Researcher: The target is a YhbY family putative RNA-binding protein from Bombilactobacillus: MLNKQQQRFLKKRAQKLPASLQIGKNGLAVTNLEQLQQQLNNQELVKVSVLQNAIVSPIDVITAVQNFDRRILKIQAIGRVIVFYKRAPQKAKRNLSLEVDQIR

The starting binder is a 118-residue nanobody: QVQLVQSGGGLVQAGGSLRLSCAASVRLDYLSSMGWYRQAPGKQRELVADINYRGDTDYADSGKGRFTISRDNAKNTVYLQMNRLKPEDTAVYYCHAKFFGSARTDAWGQGTQVTVSS

Backbone model:
Amino acid sequence: MLNKQQQRFLKKRAQKLPASLQIGKNGLAVTNLEQLQQQLNNQELVKVSVLQNAIVSPIDVITAVQNFDRRILKIQAIGRVIVFYKRAPQKAKRNLSLEVDQIR
Amino acid sequence: QVQLVQSGGGLVQAGGSLRLSCAASVRLDYLSSMGWYRQAPGKQRELVADINYRGDTDYADSGKGRFTISRDNAKNTVYLQMNRLKPEDTAVYYCHAKFFGSARTDAWGQGTQVTVSS
């Protein structure tokens, strides 16, 4: 569980983060979930854009992501942009999560 | 809207076999699961078989050991092989699909009659 200061830190970090995954007109596929998980396993913070023509809502995406991998946390959802966070399972990939852990 | 078009079904003698098909209007990797339900007259619709995106299968006890669900991603189609059919299997069979995320309404096929005579 992230405390309020850790969440604020992650939201601030996410401001400069470009969206690295888009959910388009065909909706959410298993490959989108796998790509998000792979990116989070390496980068620990990922911004997802649900395009205007998508047949799924941001709420649909959040629900599916959390059901797919329960360790993925939603940090922010503003409009059709969602920020997800996950502690990398490999210690060598843990950079952001180490910063987060130091925040009280 | 996702459309599910069913084929197969019909009349068969007890002990016989039928193969039901269900073709989706989208690639199967957009569906979290697909399967079949059935409804006999005066009864509620009940699960028969389901296959999820990981390939995990779930079978109702009534058909376990006799029914096999499978999918063909290239044809966007799911199959139900029904062997050793019994008169108790007589029902309308409905293809069913779920999407990723819980907010979208599930998709249903038009239904196909399966009648098993003694």
């Amino acid at each position: 569980m992230l405390n309020k200061q850790q969440q604020r830190f992650l939201k601030k970090r996410a401001q400069k983060l470009p969206a690295s995954l888009q959910i388009g007109k065909n909706g959410l596929a298993v490959t989108n979930l796998e790509q998000l998980q792979q990116q989070l396993n390496n980068q620990e913070l990922v911004k997802v854009s649900v395009l205007q023509n998508a047949i799924v809502s941001p709420i649909d995406v959040i629900t599916a992501v959390q059901n797919f991998d329960r360790r993925i946390l939603k940090i922010q959802a503003i409009g059709r942009v969602i920020v997800f966070y996950k502690r990398a399972p490999q210690k060598a990939k843990r950079n952001l999560s180490l910063e987060v852990d130091q925040i009280r | 809207q996702v459309q599910l078009v069913q084929s197969g079904g019909g009349l068969v003698q007890a002990g016989g076999s039928l193969r039901l098909s269900c073709a989706a209007s989208v690639r199967l990797d957009y569906l979290s699961s697909m399967g079949w339900y059935r409804q006999a007259p005066g009864k509620q619709r009940e699960l028969v078989a389901d296959i999820n995106y990981r390939g995990d299968t779930d079978y109702a006890d009534s058909g376990k050991g006799r029914f096999t669900i499978s999918r063909d991603n290239a044809k966007n189609t799911v199959y139900l092989q029904m062997n050793r059919l019994k008169p108790e299997d007589t029902a309308v069979y409905y293809c069913h699909a779920k999407f990723f995320g819980s907010a979208r309404t599930d998709a249903w096929g038009q239904g196909t009659q399966v009648t098993v005579s003694s």

Where do they meet?

Modeller: All structures here are computer-generated, and binding effects are predicted from them rather than measured. Numbering runs sequentially along each chain, with no antibody scheme.

The site centres on the target's loop from Asn26 to Ala29 and the helix beginning at Val30. In the binder's CDR1, Tyr30 lies along that loop, and Asp29 makes a backbone-to-backbone hydrogen bond with target Val30. Tyr53 of CDR2 rests against target Val30 and Phe68. In CDR3, Phe100 covers target Leu28, Ala29, Val30 and Leu33, the Ala103 backbone hydrogen-bonds to target Asp60, and Arg104 leans on target Ile55.

Researcher: Take that as the parent sequence, replaced whenever a step improves on it. Assess whether Y53D+G101K damages binding.

Modeller: It does; predicted binding suffers greatly. Binder Tyr53 offers an aromatic ring to target Val30 and Phe68, nonpolar partners that poorly suit a charged aspartate. Binder Gly101 only grazes target Asp60, Thr63 and Ala64, but may leave little room for lysine. The variant has no reliable pose, and either substitution could be responsible.

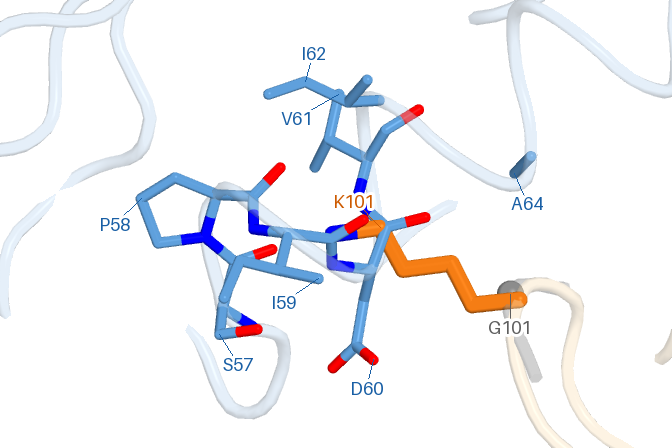
G101K laid onto the parent's pose near target Asp60 and Ala64, with the old side chain gray, the new one orange and target residues blue. These views use one predicted model apiece and draw its polar contacts as dashes; some don't hold up in repeat predictions, and the text doesn't count them.

Researcher: True or false: compared with the parent sequence, Y30W+Y53W changes binding very little.

Modeller: False; predicted binding deteriorates sharply. Both binder positions stay aromatic, but tryptophan's double ring may not fit where Tyr30 follows the target loop or where Tyr53 meets target Val30 and Phe68. That is an inference from the parent, since the variant cannot be placed with confidence.

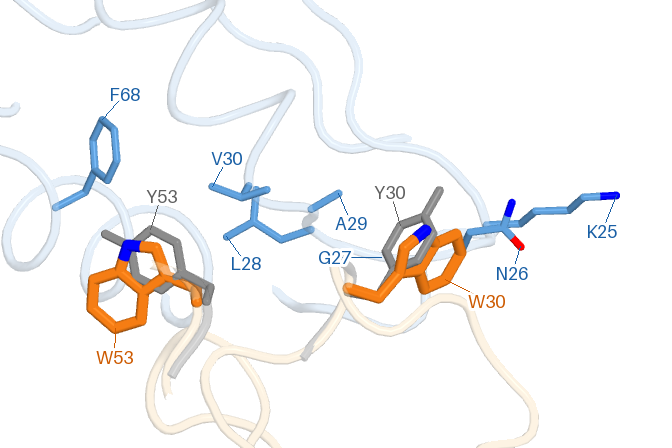
Y30W+Y53W laid onto the parent's pose, beside target Lys25 through Val30 and Phe68.

Researcher: Is R54P likely to be harmful to binding?

Modeller: Yes, it is predicted to be harmful. Binder Arg54 only brushes target Phe68, so lost contact explains little, and the variant's pose is uncertain. Proline restricts the backbone and removes an amide hydrogen, which may distort CDR2 right beside Tyr53.

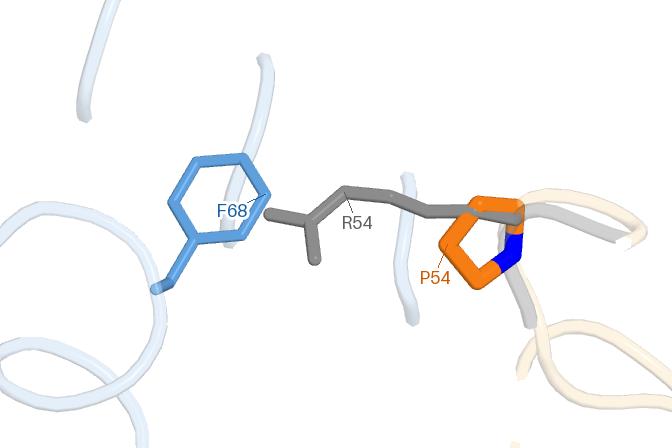
R54P beside target Phe68.

Researcher: Does the S102W variant bind more tightly or more loosely than the parent sequence?

Modeller: Neither; it is expected to bind about as well. Binder Ser102 scarcely reaches target Thr63, whereas tryptophan lies against both Thr63 and Ile59. This part of CDR3 apparently has room for a large ring, but the added contact brings no clear gain, so serine stays.

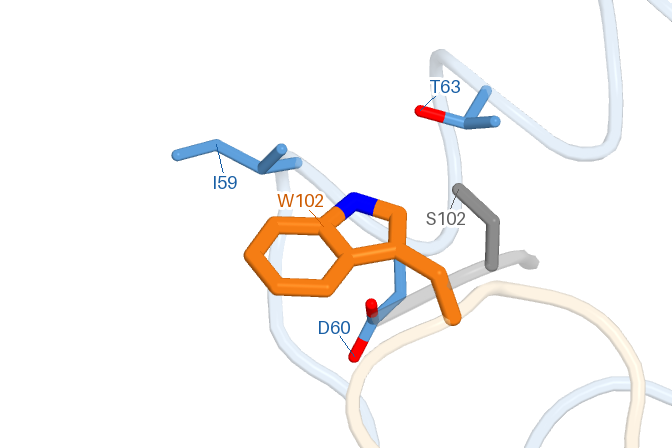
S102W with target Ile59, Asp60 and Thr63.

Researcher: If D29Y+R104H were made, would you call the result a stronger or weaker binder?

Modeller: Weaker, by prediction, and without a dependable pose. Binder Asp29 bonds to target Val30 through its backbone, which tyrosine could also do, though the ring might shift CDR1. Histidine at binder position 104 lacks the long, flexible chain that arginine lays against target Ile55. The two effects cannot be separated.

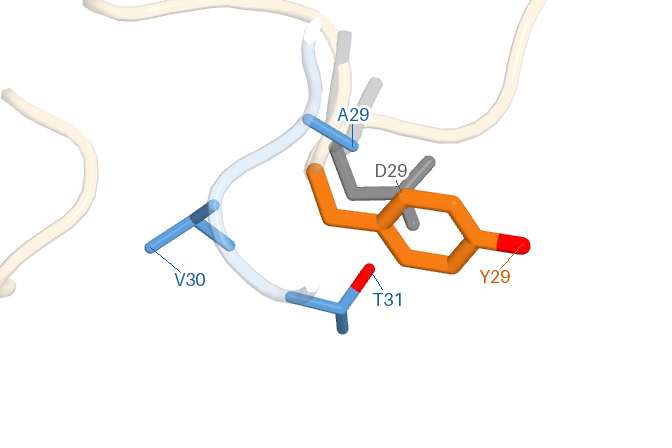
D29Y with target Ala29, Val30 and Thr31.

Researcher: Rank Y53L+A103R against the parent sequence: which binds more strongly?

Modeller: The parent is predicted to bind more strongly. Leucine keeps binder position 53 hydrophobic but gives up the ring facing target Val30 and Phe68. Arginine might seem attractive near target Asp60, yet binder Ala103 reaches that residue through its backbone, and a long side chain could disturb the geometry. With no trustworthy pose, both ideas remain tentative.

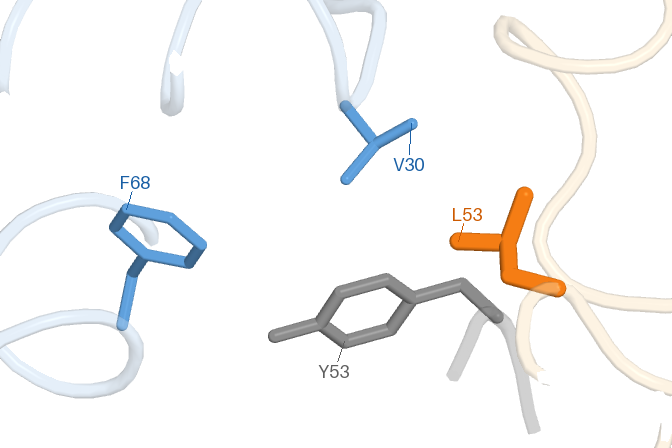
Y53L with target Val30 and Phe68.

Researcher: Assess whether Y30T+Y53F damages binding.

Modeller: It does; computed binding suffers badly, and no clear pose emerges. Threonine is probably too short to follow target Asn26 through Ala29 as binder Tyr30 does. Phenylalanine removes only the hydroxyl of binder Tyr53, making Y30T the likelier cause on chemical grounds, although this step does not isolate it.

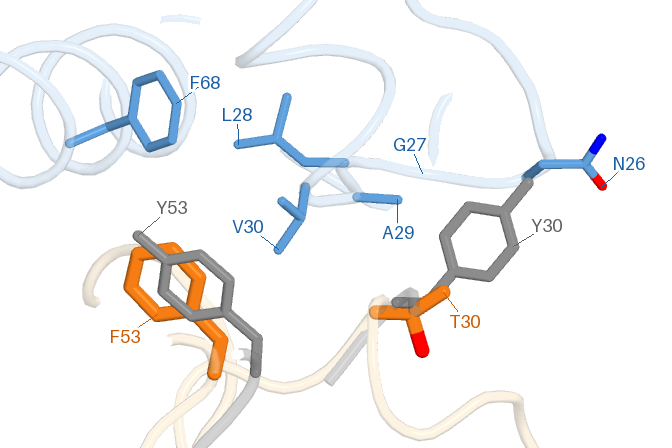
Y30T+Y53F with target Asn26 through Val30 and Phe68.

Researcher: True or false: S102H+A103H changes binding very little.

Modeller: True, as modelled. The backbone hydrogen bond to target Asp60 passes from binder position 103 to His102. Binder His103 rests on Asp60 and hydrogen-bonds to target Ser57, while binder Arg54 gains a bond to the backbone of target Phe68. These new bonds may merely repay the cost of taking polar groups out of water. The parent sequence stands.

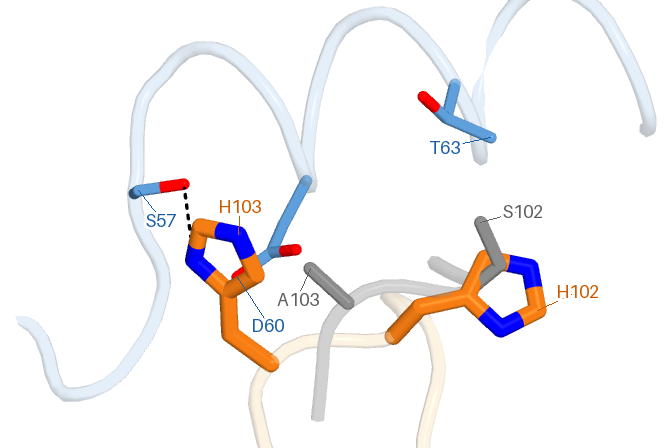
S102H+A103H with target Ser57, Asp60 and Thr63.

Researcher: Is G101N+S102L likely to be harmful?

Modeller: Yes, very harmful in the prediction, with no settled pose. Both original residues touch the target only lightly. Since binder position 102 accepts even tryptophan, suspicion falls on losing Gly101, which may permit a tight backbone turn or a close approach to target Asp60 and Ala64.

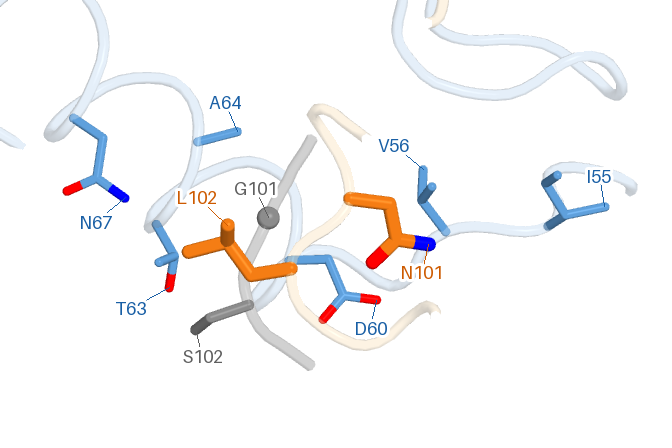
G101N+S102L near target Asp60, Thr63, Ala64 and Asn67.

Researcher: Does G101L+S102R bind more tightly or more loosely than the parent sequence?

Modeller: Far more loosely, the prediction says, and its placement is unresolved. Charged, polar and now hydrophobic replacements for binder Gly101 all accompany large losses. That suggests a problem with having a side chain there at all, though each comes with another substitution.

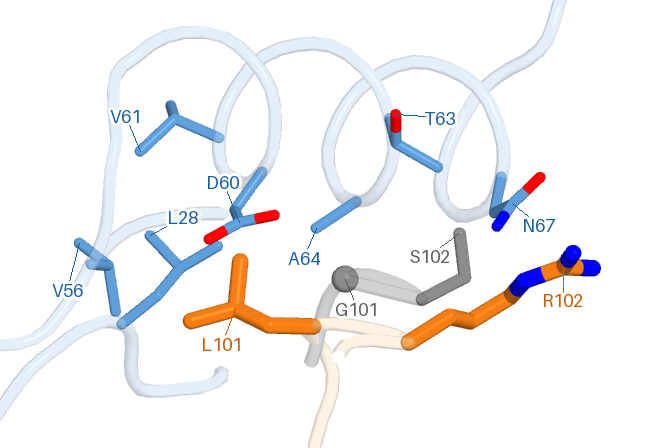
G101L+S102R near target Leu28, Val56, Asp60 and Ala64.

Researcher: If F100S were made, would the binder be stronger or weaker?

Modeller: Much weaker, as computed. Binder Phe100 covers the hydrophobic patch of target Leu28, Ala29, Val30 and Leu33. Small, polar serine would probably leave that patch uncovered, and the variant finds no convincing pose. Here the loss belongs to a single substitution.

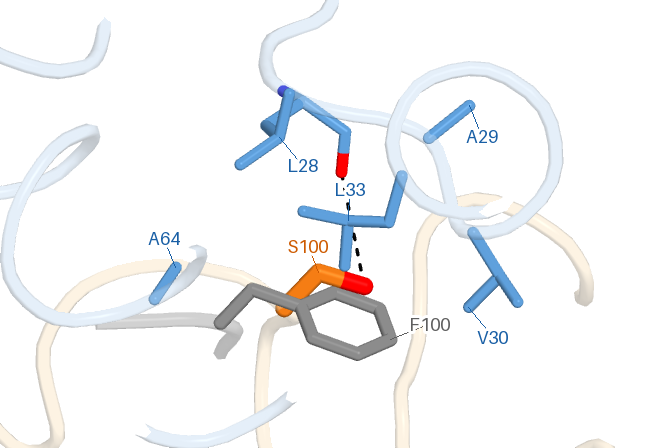
F100S with target Leu28, Ala29, Val30, Leu33 and Ala64.

Researcher: Rank F99Y+T105L against the parent sequence.

Modeller: The variant is predicted to be stronger, and becomes the parent sequence. Neither Phe99 nor Thr105 of the binder makes steady contact, whereas Tyr99 and Leu105 both settle against target Ile55, plausibly shielding its hydrophobic side chain from water. Elsewhere, binder Asp29 gains a hydrogen bond to target Thr31, and binder Arg104 forms a salt bridge with target Asp60. The credit goes to the pair.

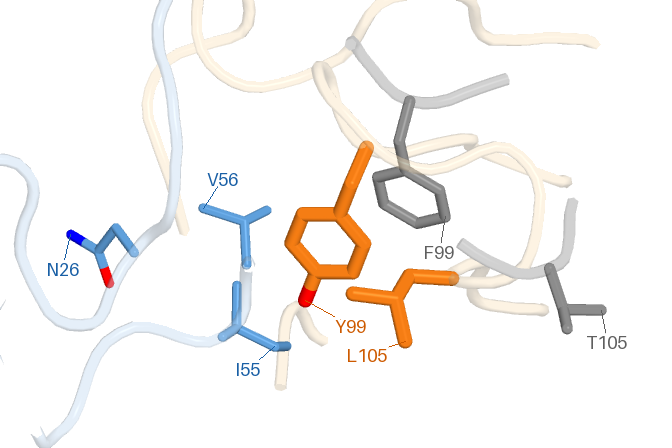
F99Y+T105L with target Asn26, Ile55 and Val56.

Researcher: Assess whether S102A damages binding in this new parent.

Modeller: It doesn't; predicted binding improves, and S102A is carried forward. Binder Ser102 now just skims target Asp60, while alanine sits against it, and binder Tyr53 picks up contact with target Phe68 relative to this parent. A methyl group may be easier to bury than a hydroxyl, or may favor a helpful CDR3 conformation.

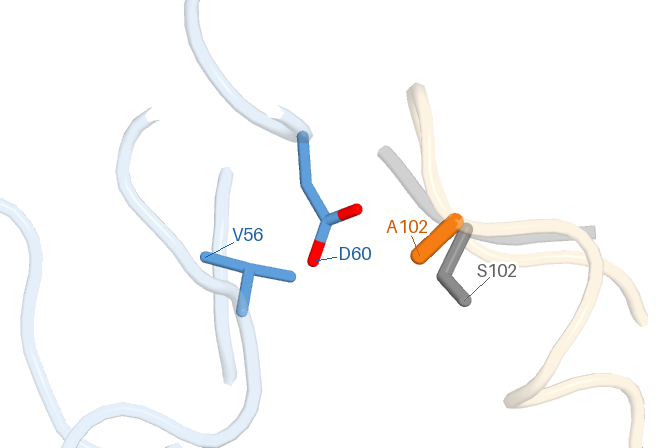
S102A with target Val56 and Asp60.

Researcher: True or false: V26P+Y53N changes binding very little.

Modeller: False; modelled binding deteriorates severely, leaving no credible pose. Asparagine puts a short, polar amide where binder Tyr53 meets target Val30 and Phe68. Binder Val26 hardly contacts target Asn26, but proline could reshape the start of CDR1, so either may contribute.

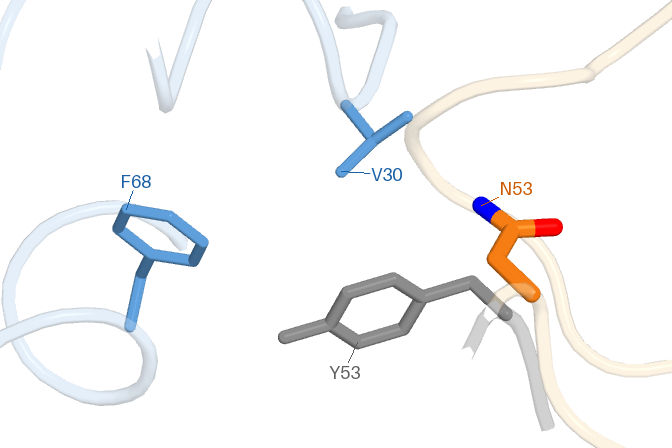
Y53N laid onto the parent's pose, with target Val30 and Phe68.

Researcher: Is Y53L+Y99N likely to be harmful?

Modeller: Yes, a large loss is predicted. Binder Leu53 still touches target Val30 but no longer reaches Phe68, and binder Asn99 loses the steady contact that tyrosine has with target Ile55. Hydrophobic coverage thins in separate parts of the site, which plausibly explains the drop.

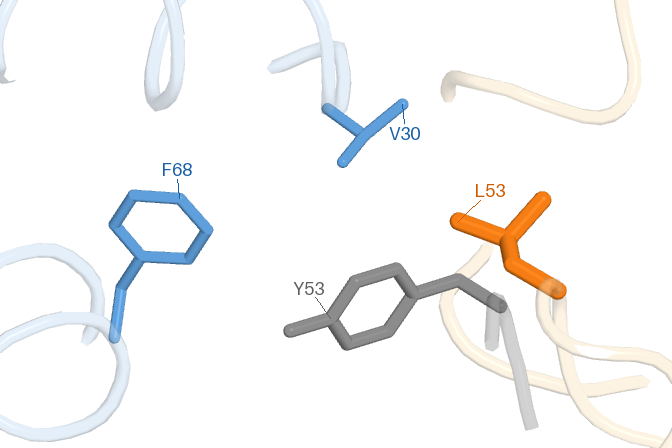
Y53L beside target Val30 and Phe68.

Researcher: Does F100L+D106E bind more tightly or more loosely than the parent sequence?

Modeller: More tightly, by prediction, so both substitutions join the parent. Binder Leu100 keeps target Leu28 and Val30 and trades Leu33 for Ala29. Unlike serine, it preserves a substantial nonpolar surface. Binder position 106 has no steady contact before or after.

In CDR1, Arg27 gains a hydrogen bond to target Thr31, while Asp29 gains one to the Thr31 backbone and closes against target Val30. Meanwhile, binder Tyr53 loses target Phe68, and binder Ala102 loses target Asp60. The nanobody may be settling toward Val30 and Thr31, though neither substitution can be credited alone.

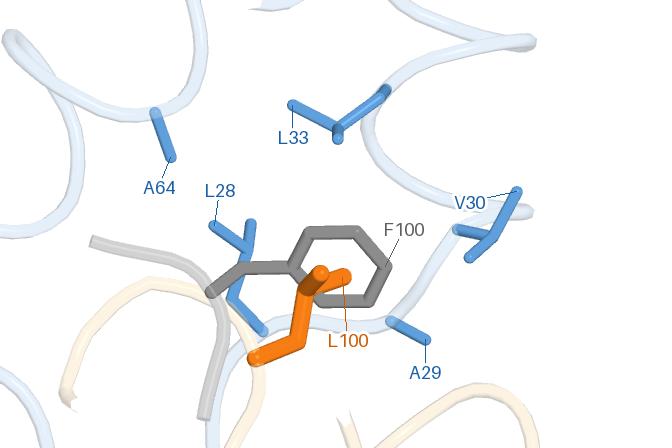
F100L with target Leu28, Ala29, Val30, Leu33 and Ala64.

Researcher: If V26P+Y53N were made on this parent, would the result be stronger or weaker?

Modeller: Much weaker again in the prediction, with no reliable placement. In this parent, binder Val26 rests on target Asn26 and binder Tyr53 on target Val30, so both substitutions alter contact residues. The pair is costly even with no target Phe68 contact to lose.

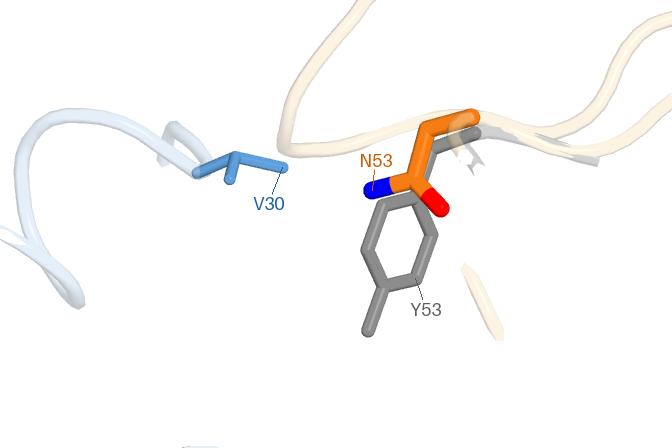
Y53N laid onto the parent's pose, beside target Val30.

Researcher: Rank Y99M against the parent sequence.

Modeller: The parent is expected to bind more strongly, so tyrosine stays. Binder Met99 still lies against target Ile55, so the contacts alone do not explain the loss. A rigid ring may cover isoleucine better than a flexible chain, and the hydroxyl may matter too, given that the original Phe99 makes no steady contact.

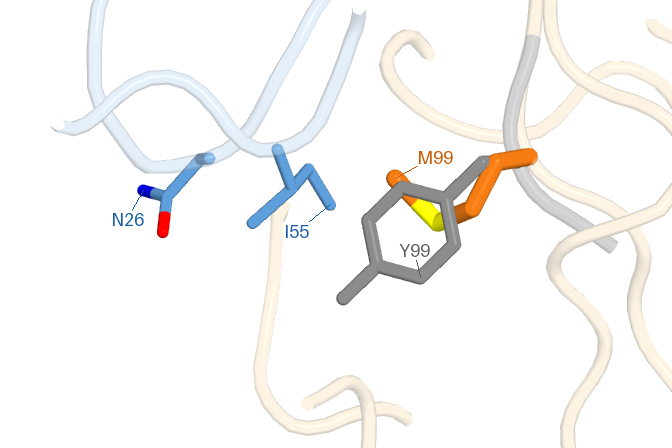
Y99M with target Asn26 and Ile55.

Researcher: Which design is best overall?

Modeller: The one carrying F99Y+F100L+S102A+T105L+D106E, all in CDR3. Its predicted binding is far better than the starting design's, and its interface is modelled with confidence.

Its sequence is: QVQLVQSGGGLVQAGGSLRLSCAASVRLDYLSSMGWYRQAPGKQRELVADINYRGDTDYADSGKGRFTISRDNAKNTVYLQMNRLKPEDTAVYYCHAKYLGAARLEAWGQGTQVTVSS

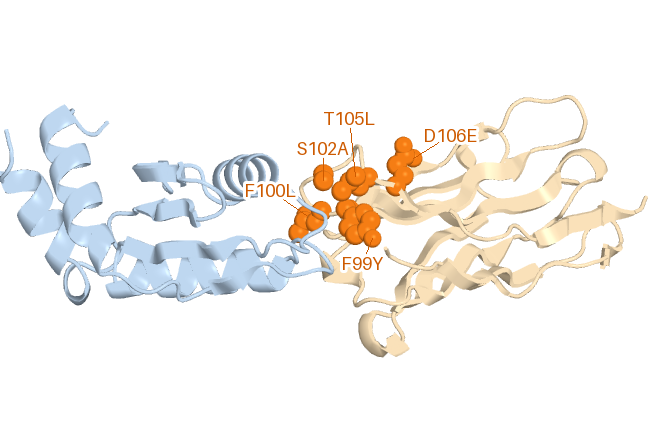
The whole final complex, with the target pale blue, the binder pale orange and side chains that differ from the start as orange spheres.

Researcher: What does this target want from a binder?

Modeller: The predictions favor nonpolar coverage of two areas, with polar bonds alongside. Around target Asn26 through Val30, they favor binder Val26, Tyr30, Tyr53 and a sizeable hydrophobic residue at 100, with leucine, accompanied by Glu106, faring best. Binder Arg27 and Asp29 add hydrogen bonds to target Thr31, and Asp29 pairs its backbone with target Val30. At target Ile55, they favor binder Tyr99 and Leu105, with the positive Arg104 meeting target Asp60 nearby and a small alanine at binder position 102.

On the binder, they disfavor serine at 100, proline at 54 and methionine at 99. Every variant replacing Tyr30, Tyr53 or Gly101 also loses predicted binding, so these are best kept, although that evidence comes entirely from paired substitutions. Extra bulk or hydrogen bonds at 102 and 103 bring no predicted gain.